Interviewer: The target is a cupin domain-containing protein from Actinomycetes: MTIVVEFPPGDPGTPPHRHPGPAFGYVLEGEMVFELEGEPPRVLRAGDVFWEPGGDVIHYQDGNHRDDVPVKYTVTMFCDPDKPMLTLVEEDELARRASRRVPA

The starting antibody Fv, numbered sequentially along each chain, is: VH: QVQLVQSGAEVKKPGASVKVSCKASGYSFRLYQLSWVRQAPGQGLEWMGWIYAYFEKTNYAQKLQGRVTMTTDTSTSTAYMELRSLRSDDTAVYYCARAGDGLYPGLALWGRGTLVTVSS VL: DIQMTQSPSSVSASVGDRVTITCRASQGVSIHLAWYQQKPGKAPKLLIYAASSLESGVPSRFSGSGSGTDFTLTISSLQPEDFATYYCQQEYYVPHTFGGGTKVEIK

Predicted structure:
Amino acid sequence: MTIVVEFPPGDPGTPPHRHPGPAFGYVLEGEMVFELEGEPPRVLRAGDVFWEPGGDVIHYQDGNHRDDVPVKYTVTMFCDPDKPMLTLVEEDELARRASRRVPA
Amino acid sequence: QVQLVQSGAEVKKPGASVKVSCKASGYSFRLYQLSWVRQAPGQGLEWMGWIYAYFEKTNYAQKLQGRVTMTTDTSTSTAYMELRSLRSDDTAVYYCARAGDGLYPGLALWGRGTLVTVSS
Amino acid sequence: DIQMTQSPSSVSASVGDRVTITCRASQGVSIHLAWYQQKPGKAPKLLIYAASSLESGVPSRFSGSGSGTDFTLTISSLQPEDFATYYCQQEYYVPHTFGGGTKVEIK
């Protein structure tokens, strides 16, 4: 499935979560903060692409980098239509996984 | 079980402050946006603000800016909403409500409400 | 602030009727729109999120549609337990404004 995600100015996005399968994205407008477990956070701008494997990988940041304009991006995900698009990661698991994060 | 339990009804005089508590159980407290919504008697719903403990962020309705403070105590999984300089038109039922799972989720879980009466 | 205008403010209907409630935002709010049901003395209950997604446990007679500024909640066949007040809420701009409500009453 493909969706358009839009976060208004200053919106921090979704807390750490997982997707059921691979996701591909394209930034349409504004600036997105993108962080996967094992990679430093990056700022993506209009025209930039991103990919995430889904499954066990934690997606830490997906929100708006800017306080003054919205961010808009597409997400194409290969998933079971009967399953949630994302699931939040419980705090005890985040604590166990924290050493896998890479500072900026 | 997943629930929000709010503190009991309060009666206040104009100029006083009130602090309403909202104790969460059954979910990862820090990871969900928690909103405060009030409803004056016979009136509609009014959004007051949200708190996101994970992001250490709050956002308040402009009309309440300077009078409202929203906080959390993560060790007790409890959110607080303090409203200062109370007026008679602050008489309302005050709700805490948690965002649902997923994207653009709405307010999926609500407390039962706390009646705050402001009278001279 | 974004104004959310609900129409009608009330509707008188019979069991089995189709009921349509509209919500109009003063500015585009994408699909950041939720619908709630509230009965007297009770907290609101989420029905629809993201304009058209049905909340778990909500009967399939409820549906939502729209994007941008114009949104609709439809009850395809009104049941006795559906007599309540309905609110829309946008979650795109702060403050996350509610509509004024639509009371659905027995005819």
């Amino acid at each position: 499935m493909t969706i358009v995600v839009e976060f208004p100015p200053g919106d921090p996005g979704t807390p750490p979560h997982r997707h059921p399968g691979p996701a591909f994205g394209y930034v349409l407008e504004g600036e997105m903060v993108f962080e996967l477990e094992g990679e430093p956070p990056r700022v993506l701008r209009a025209g930039d692409v991103f990919w995430e494997p889904g499954g066990d990988v934690i997606h830490y940041q997906d929100g708006n980098h800017r306080d003054d304009v919205p961010v808009k991006y597409t997400v194409t995900m290969f998933c079971d239509p009967d399953k949630p698009m994302l699931t939040l990661v419980e705090e005890d698991e985040l604590a166990r996984r924290a050493s896998r994060r890479v500072p900026a | 079980q997943v629930q929000l339990v709010q503190s009991g009804a309060e009666v206040k005089k104009p100029g006083a402050s009130v602090k309403v508590s909202c104790k969460a159980s059954g979910y990862s407290f820090r990871l969900y946006q928690l909103s405060w919504v009030r409803q004056a008697p016979g009136q509609g719903l009014e959004w007051m603000g949200w708190i996101y403990a994970y992001f250490e962020k709050t956002n308040y309705a402009q009309k309440l800016q300077g009078r409202v403070t929203m906080t959390t105590d993560t060790s007790t999984s409890t959110a607080y909403m303090e409203l200062r300089s109370l007026r008679s038109d602050d008489t309302a039922v005050y709700y805490c409500a948690r965002a649902g799972d997923g994207l653009y989720p709405g307010l999926a879980l609500w407390g039962r409400g706390t009646l705050v009466t402001v009278s001279s | 602030d974004i104004q959310m205008t609900q129409s009608p403010s009330s509707v008188s209907a019979s069991v089995g009727d189709r009921v349509t409630i509209t919500c109009r935002a003063s500015q585009g709010v994408s699909i950041h729109l939720a619908w709630y049901q509230q009965k007297p003395g009770k907290a609101p209950k989420l029905l629809i999120y993201a304009a058209s997604s049905l909340e778990s446990g909500v009967p399939s007679r409820f549906s939502g549609s729209g994007s941008g500024t114009d949104f609709t909640l439809t009850i395809s066949s009104l049941q006795p337990e559906d007599f309540a007040t309905y609110y829309c809420q946008q979650e795109y701009y702060v403050p996350h404004t509610f509509g004024g409500g639509t009371k659905v009453e027995i005819k």

Designer: Every structure and outcome here comes from computational prediction rather than measurement.

Interviewer: What happens to binding with VL Y92->H?

Designer: It is predicted to weaken. In CDR-L3, Y92 hydrogen-bonds to the target's E6 and lies against E6 and P8. Histidine only grazes those residues and makes no such bond. Its smaller, more polar ring probably covers this patch less well. The starting design remains the baseline.

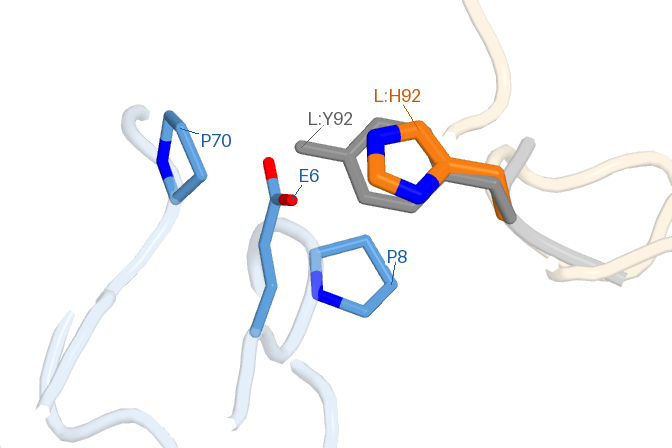
VL Y92->H near the target's E6, P8 and P70, with the old side chain in gray, the new one in orange and target residues in blue. The close-ups each come from a single predicted structure, whose polar contacts are dashed; the text follows the consensus of the predictions, so the two can differ.

Interviewer: Is the VH F55->Y variant going to bind worse?

Designer: No, about equally in the prediction. F55, in CDR-H2, lies along the target loop from P12 to P15. Tyrosine keeps the P12 contact and exchanges the rest for a hydrogen bond to the T14 backbone. Elsewhere, VH S28 bonds to the target's E91 backbone and VH L103 meets its M85. Gains and losses seem to cancel, so F55 stays.

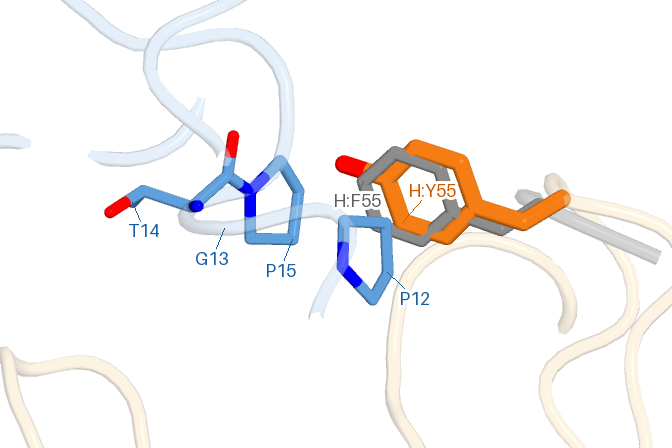
VH F55->Y beside the target's P12, G13, T14 and P15.

Interviewer: Does the antibody bind better with VH L31->G?

Designer: No, it is predicted to be far worse. L31, in CDR-H1, rests against the target's L88 and E91. With glycine, the complex has no reliable predicted arrangement, so I can't describe new contacts. Removing a hydrophobic side chain and loosening the backbone could both contribute. The edit is dropped.

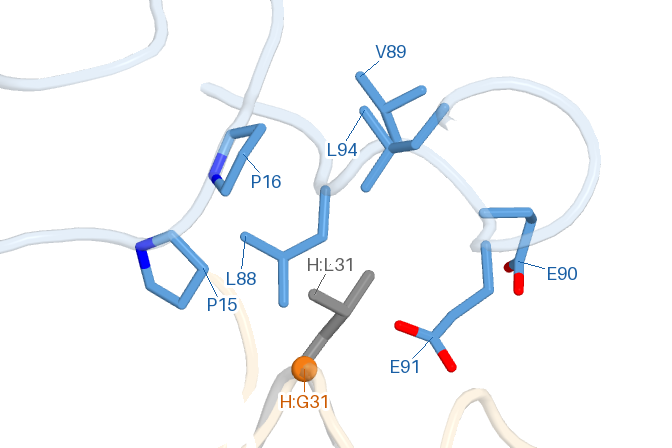
VH L31->G, with the variant laid onto the earlier design's pose, near target residues including P15, L88 and E91.

Interviewer: If we introduce VH G102->F, should we expect an improvement?

Designer: Yes, an improvement is expected. G102, in CDR-H3, only brushes the target's L86, whereas phenylalanine settles against T14, P15 and L88. The ring plausibly fills vacant space on a largely nonpolar surface.

Other contacts adjust too. VL H32 gains the target's P8 and VL Y92 gains P70, while VH L31 loses E91, and both VH Y104 and VL H32 give up hydrogen bonds to the E6 backbone. This variant becomes the baseline.

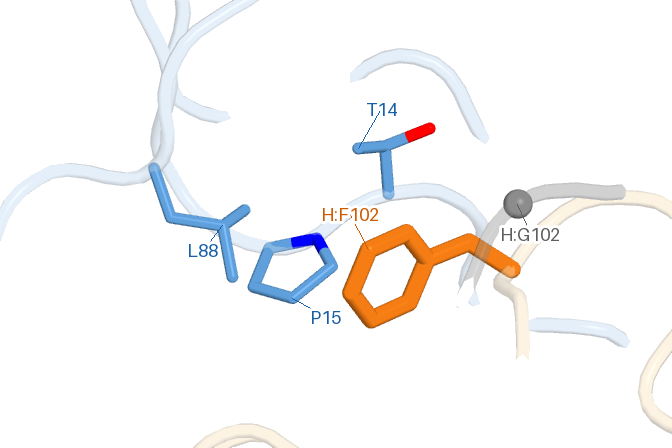
VH G102->F, with the old binder laid onto the new pose, beside the target's T14, P15 and L88.

Interviewer: Can you tell me whether VH S28->F improves affinity?

Designer: Predicted affinity holds steady. S28, in CDR-H1, hydrogen-bonds to the target's E90, and phenylalanine leans against that same glutamate instead. An exposed, charged residue probably offers a ring little to bury, so the exchange is roughly even. We keep serine.

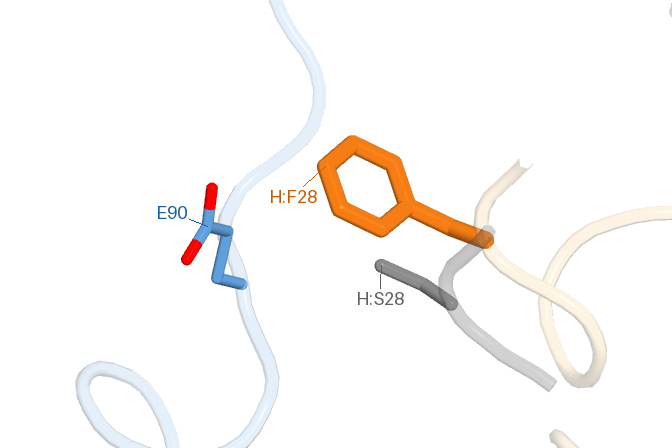
VH S28->F next to the target's E90.

Interviewer: What does VH Y52->M do to binding?

Designer: Binding probably stays level. In the baseline, this CDR-H2 tyrosine sits against the target's P12. Methionine does likewise, and VH K57 also picks up a contact with that proline. A sizeable nonpolar side chain appears sufficient here, even without a ring or hydroxyl. The baseline is unchanged.

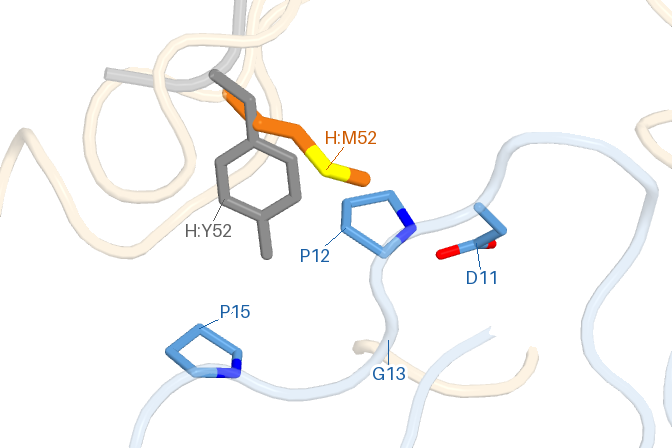
VH Y52->M near the target's D11, P12, G13 and P15.

Interviewer: Will the VH Y54->M variant bind worse?

Designer: Yes, the prediction is worse. Both side chains touch the target's P16 from CDR-H2, so that contact alone doesn't explain it. Elsewhere, VH Y32 and F102 lose the target's L88, while F102 gains L86 and VH W50 gains P12. A flat ring may seat against the proline more firmly than a flexible chain and so steady the neighboring contacts. Y54 stays.

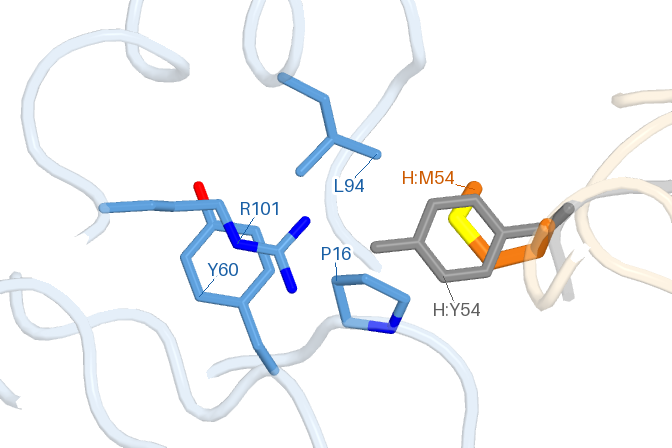
VH Y54->M among the target's P16, Y60, L94 and R101.

Interviewer: Does it bind better with VH L103->F?

Designer: No, the modelled binding is about the same. L103, in CDR-H3, contacts the target's F7. Phenylalanine keeps that and reaches V5, M85 and L86, while VH K57 gains P12. These contacts don't explain the lack of benefit, but they show that touching more residues need not improve a design. We keep leucine.

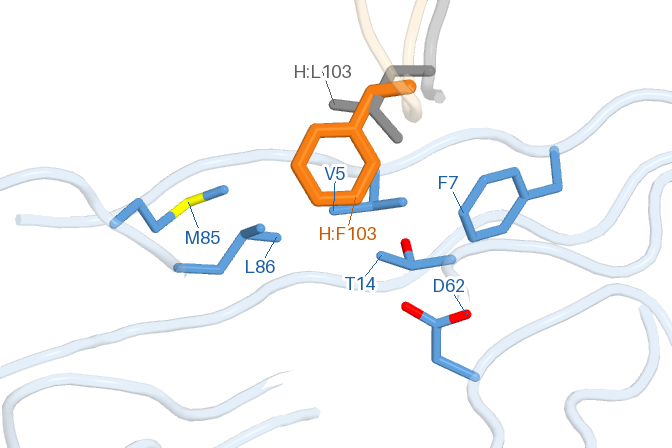
VH L103->F near target residues including V5, F7, M85 and L86.

Interviewer: Should we expect an improvement from VH Y52->G?

Designer: No, expect a large decline. Tyrosine rests on the target's P12, but glycine holds no lasting contact, and the antibody shifts on the target. VH R30 loses its salt bridge to E91, VH K57 its hydrogen bond to the G10 backbone, and VH F102 its contact with T14. New contacts from VH W50 to G10 and VL H32 to E6 don't compensate.

Since methionine is tolerated, I infer that bulk at position 52 helps hold the whole interface in place. The baseline stands.

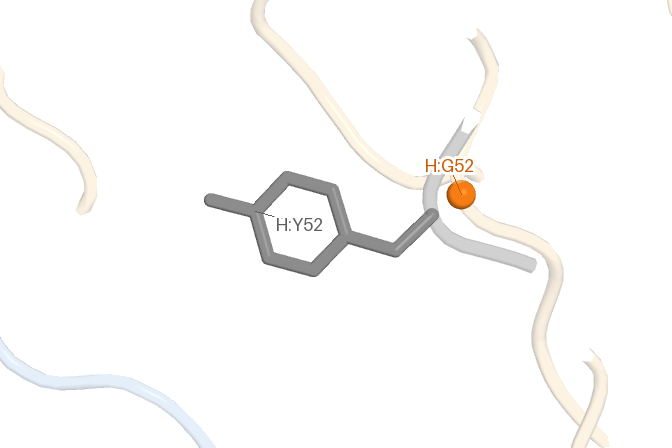
VH Y52->G, with the old binder laid onto the new pose and no target residue close enough to be drawn.

Interviewer: Do VH K57->N and VL H32->L together improve affinity?

Designer: No, predicted affinity drops sharply. In the baseline, K57 in CDR-H2 hydrogen-bonds to the target's G10 backbone and forms a salt bridge with D67, while H32 in CDR-L1 lies against P8. The variant yields no trustworthy binding arrangement. Asparagine lacks lysine's reach and charge, and leucine lacks histidine's flat ring. Either edit or both could be responsible, and neither is kept.

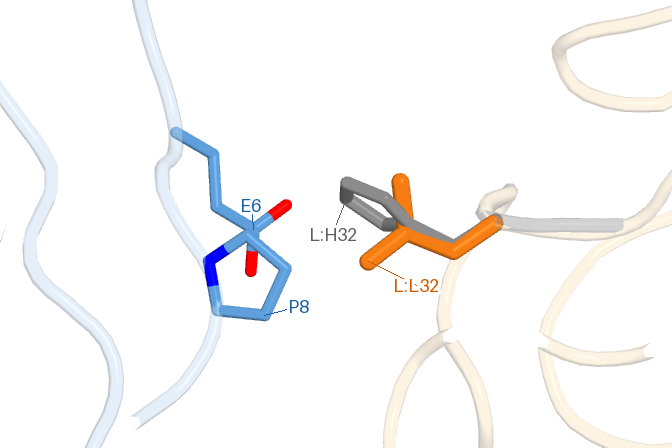
VL H32->L, with the variant laid onto the earlier design's pose, near the target's E6 and P8.

Interviewer: What happens with VH L103->I plus VL Y92->V?

Designer: Binding probably deteriorates. Isoleucine touches the target's V5 where leucine touches F7. VL Y92 hydrogen-bonds to E6 and spreads over E6, P8, P9 and P70, whereas valine only skims P8 and P9. VL H32 also moves from P8 to E6, and VH Y104 gains a hydrogen bond to the target's V4 backbone.

Losing the broad ring at VL 92 would fit the earlier histidine result, though I can't separate it from the isoleucine's effect. Both edits are discarded.

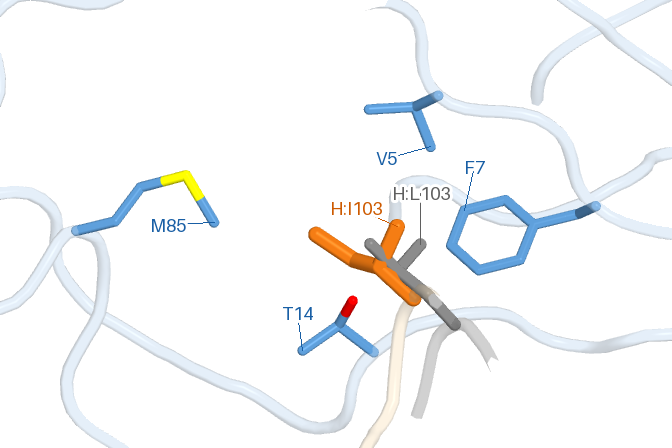
VH L103->I near the target's V5, F7, T14 and M85.

Interviewer: Is VH L31->F going to bind worse?

Designer: No, it is predicted to bind better. In the current baseline, L31 touches just the target's P15. Phenylalanine keeps that and extends to L88, E91 and L94, although VH S28 loses its hydrogen bond to E90. The larger ring seems to bridge the proline loop and the helix bearing E91 and L94. Taken with the glycine result, this suggests the site rewards hydrophobic bulk. F31 joins F102 in the baseline.

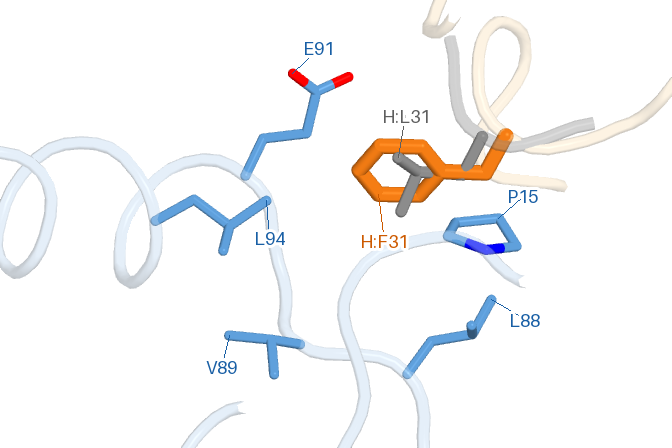
VH L31->F beside the target's P15, L88, V89, E91 and L94.

Interviewer: Does it bind better with VL H32->F and VL Y92->F?

Designer: Yes, better, according to the prediction. H32 contacts the target's P8, and F32 covers both P8 and E6. F92 gives up tyrosine's hydrogen bond to E6, but keeps the contacts with E6, P8 and P70 and adds P9.

Aromatic faces pack well against proline rings, which may be why the pair suits this patch. Neither edit can take the credit alone, but the hydroxyl at VL 92 appears dispensable in this combination. Both enter the baseline.

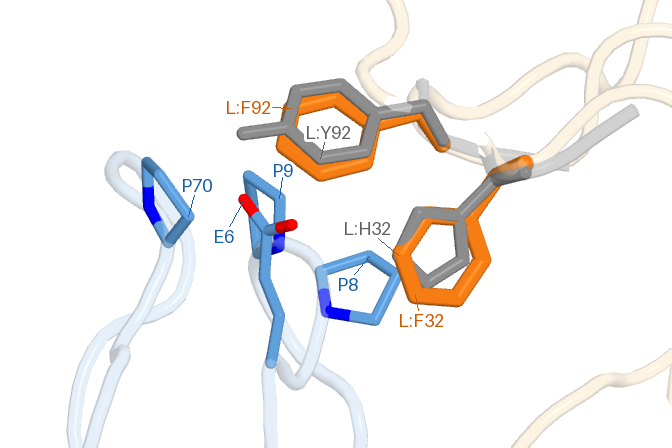
VL H32->F and VL Y92->F beside the target's E6, P8, P9 and P70.

Interviewer: If we introduce VH G106->A, should the antibody improve?

Designer: No, expect no meaningful change. Neither glycine nor alanine at this CDR-H3 position stays in contact with the target. The loop seems to accommodate the extra methyl group without profiting from it, so G106 remains.

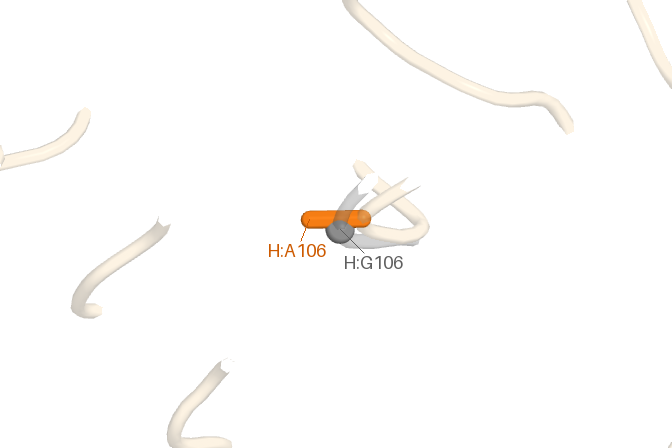
VH G106->A, with no target residue close enough to be drawn.

Interviewer: Can you say whether VH P105->K with VH L107->A improves affinity?

Designer: Affinity is predicted to stay about level. In the baseline, neither CDR-H3 residue has a persistent target contact. K105 forms a salt bridge with the target's D11, while A107 still makes no steady contact. An exposed salt bridge may barely repay the cost of shedding water, or the two edits may offset each other. Neither is carried forward.

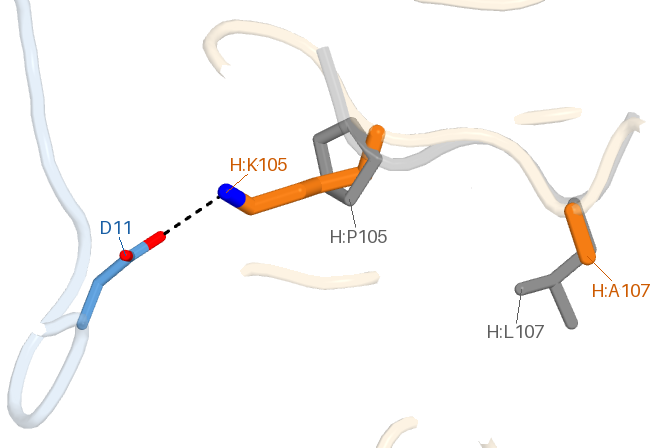
VH P105->K and VH L107->A, with the target's D11.

Interviewer: Which design is best overall?

Designer: The one carrying VH L31->F, VH G102->F, VL H32->F and VL Y92->F. It is predicted to bind far better than the start, with a confidently modelled interface.

Its sequence is: VH: QVQLVQSGAEVKKPGASVKVSCKASGYSFRFYQLSWVRQAPGQGLEWMGWIYAYFEKTNYAQKLQGRVTMTTDTSTSTAYMELRSLRSDDTAVYYCARAGDFLYPGLALWGRGTLVTVSS VL: DIQMTQSPSSVSASVGDRVTITCRASQGVSIFLAWYQQKPGKAPKLLIYAASSLESGVPSRFSGSGSGTDFTLTISSLQPEDFATYYCQQEFYVPHTFGGGTKVEIK

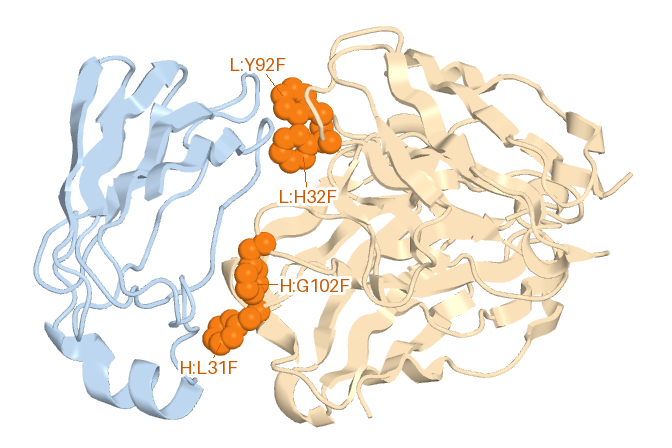
The whole final complex, with the target in pale blue, the binder in pale orange and side chains that differ from the start as orange spheres.

Interviewer: What does this target want from a binder?

Designer: The predictions favor broad, nonpolar rings against its proline-rich loop and nearby leucines. Phenylalanines at VH 31 and 102 share the target's P15 and L88, and those at VL 32 and 92 jointly cover E6 and P8. Along P12 to P16, the favored arrangement is a bulky residue at VH 52, either ring at VH 55, and tyrosine over methionine at VH 54. Leucine at VH 103 suffices against the target's F7.

Polar contacts flank this core: VH R30 with the target's E91, VH K57 with D67 and the G10 backbone, and VL S30 with E6. They seem worth preserving, though none is tested in isolation.

The predictions argue most strongly against glycine at VH 31 or 52 and against combining VH K57->N with VL H32->L. They also disfavor smaller side chains at VL 92, and show no gain from extra bulk at VH 28 or 103 or from the edits tried at VH 105 to 107.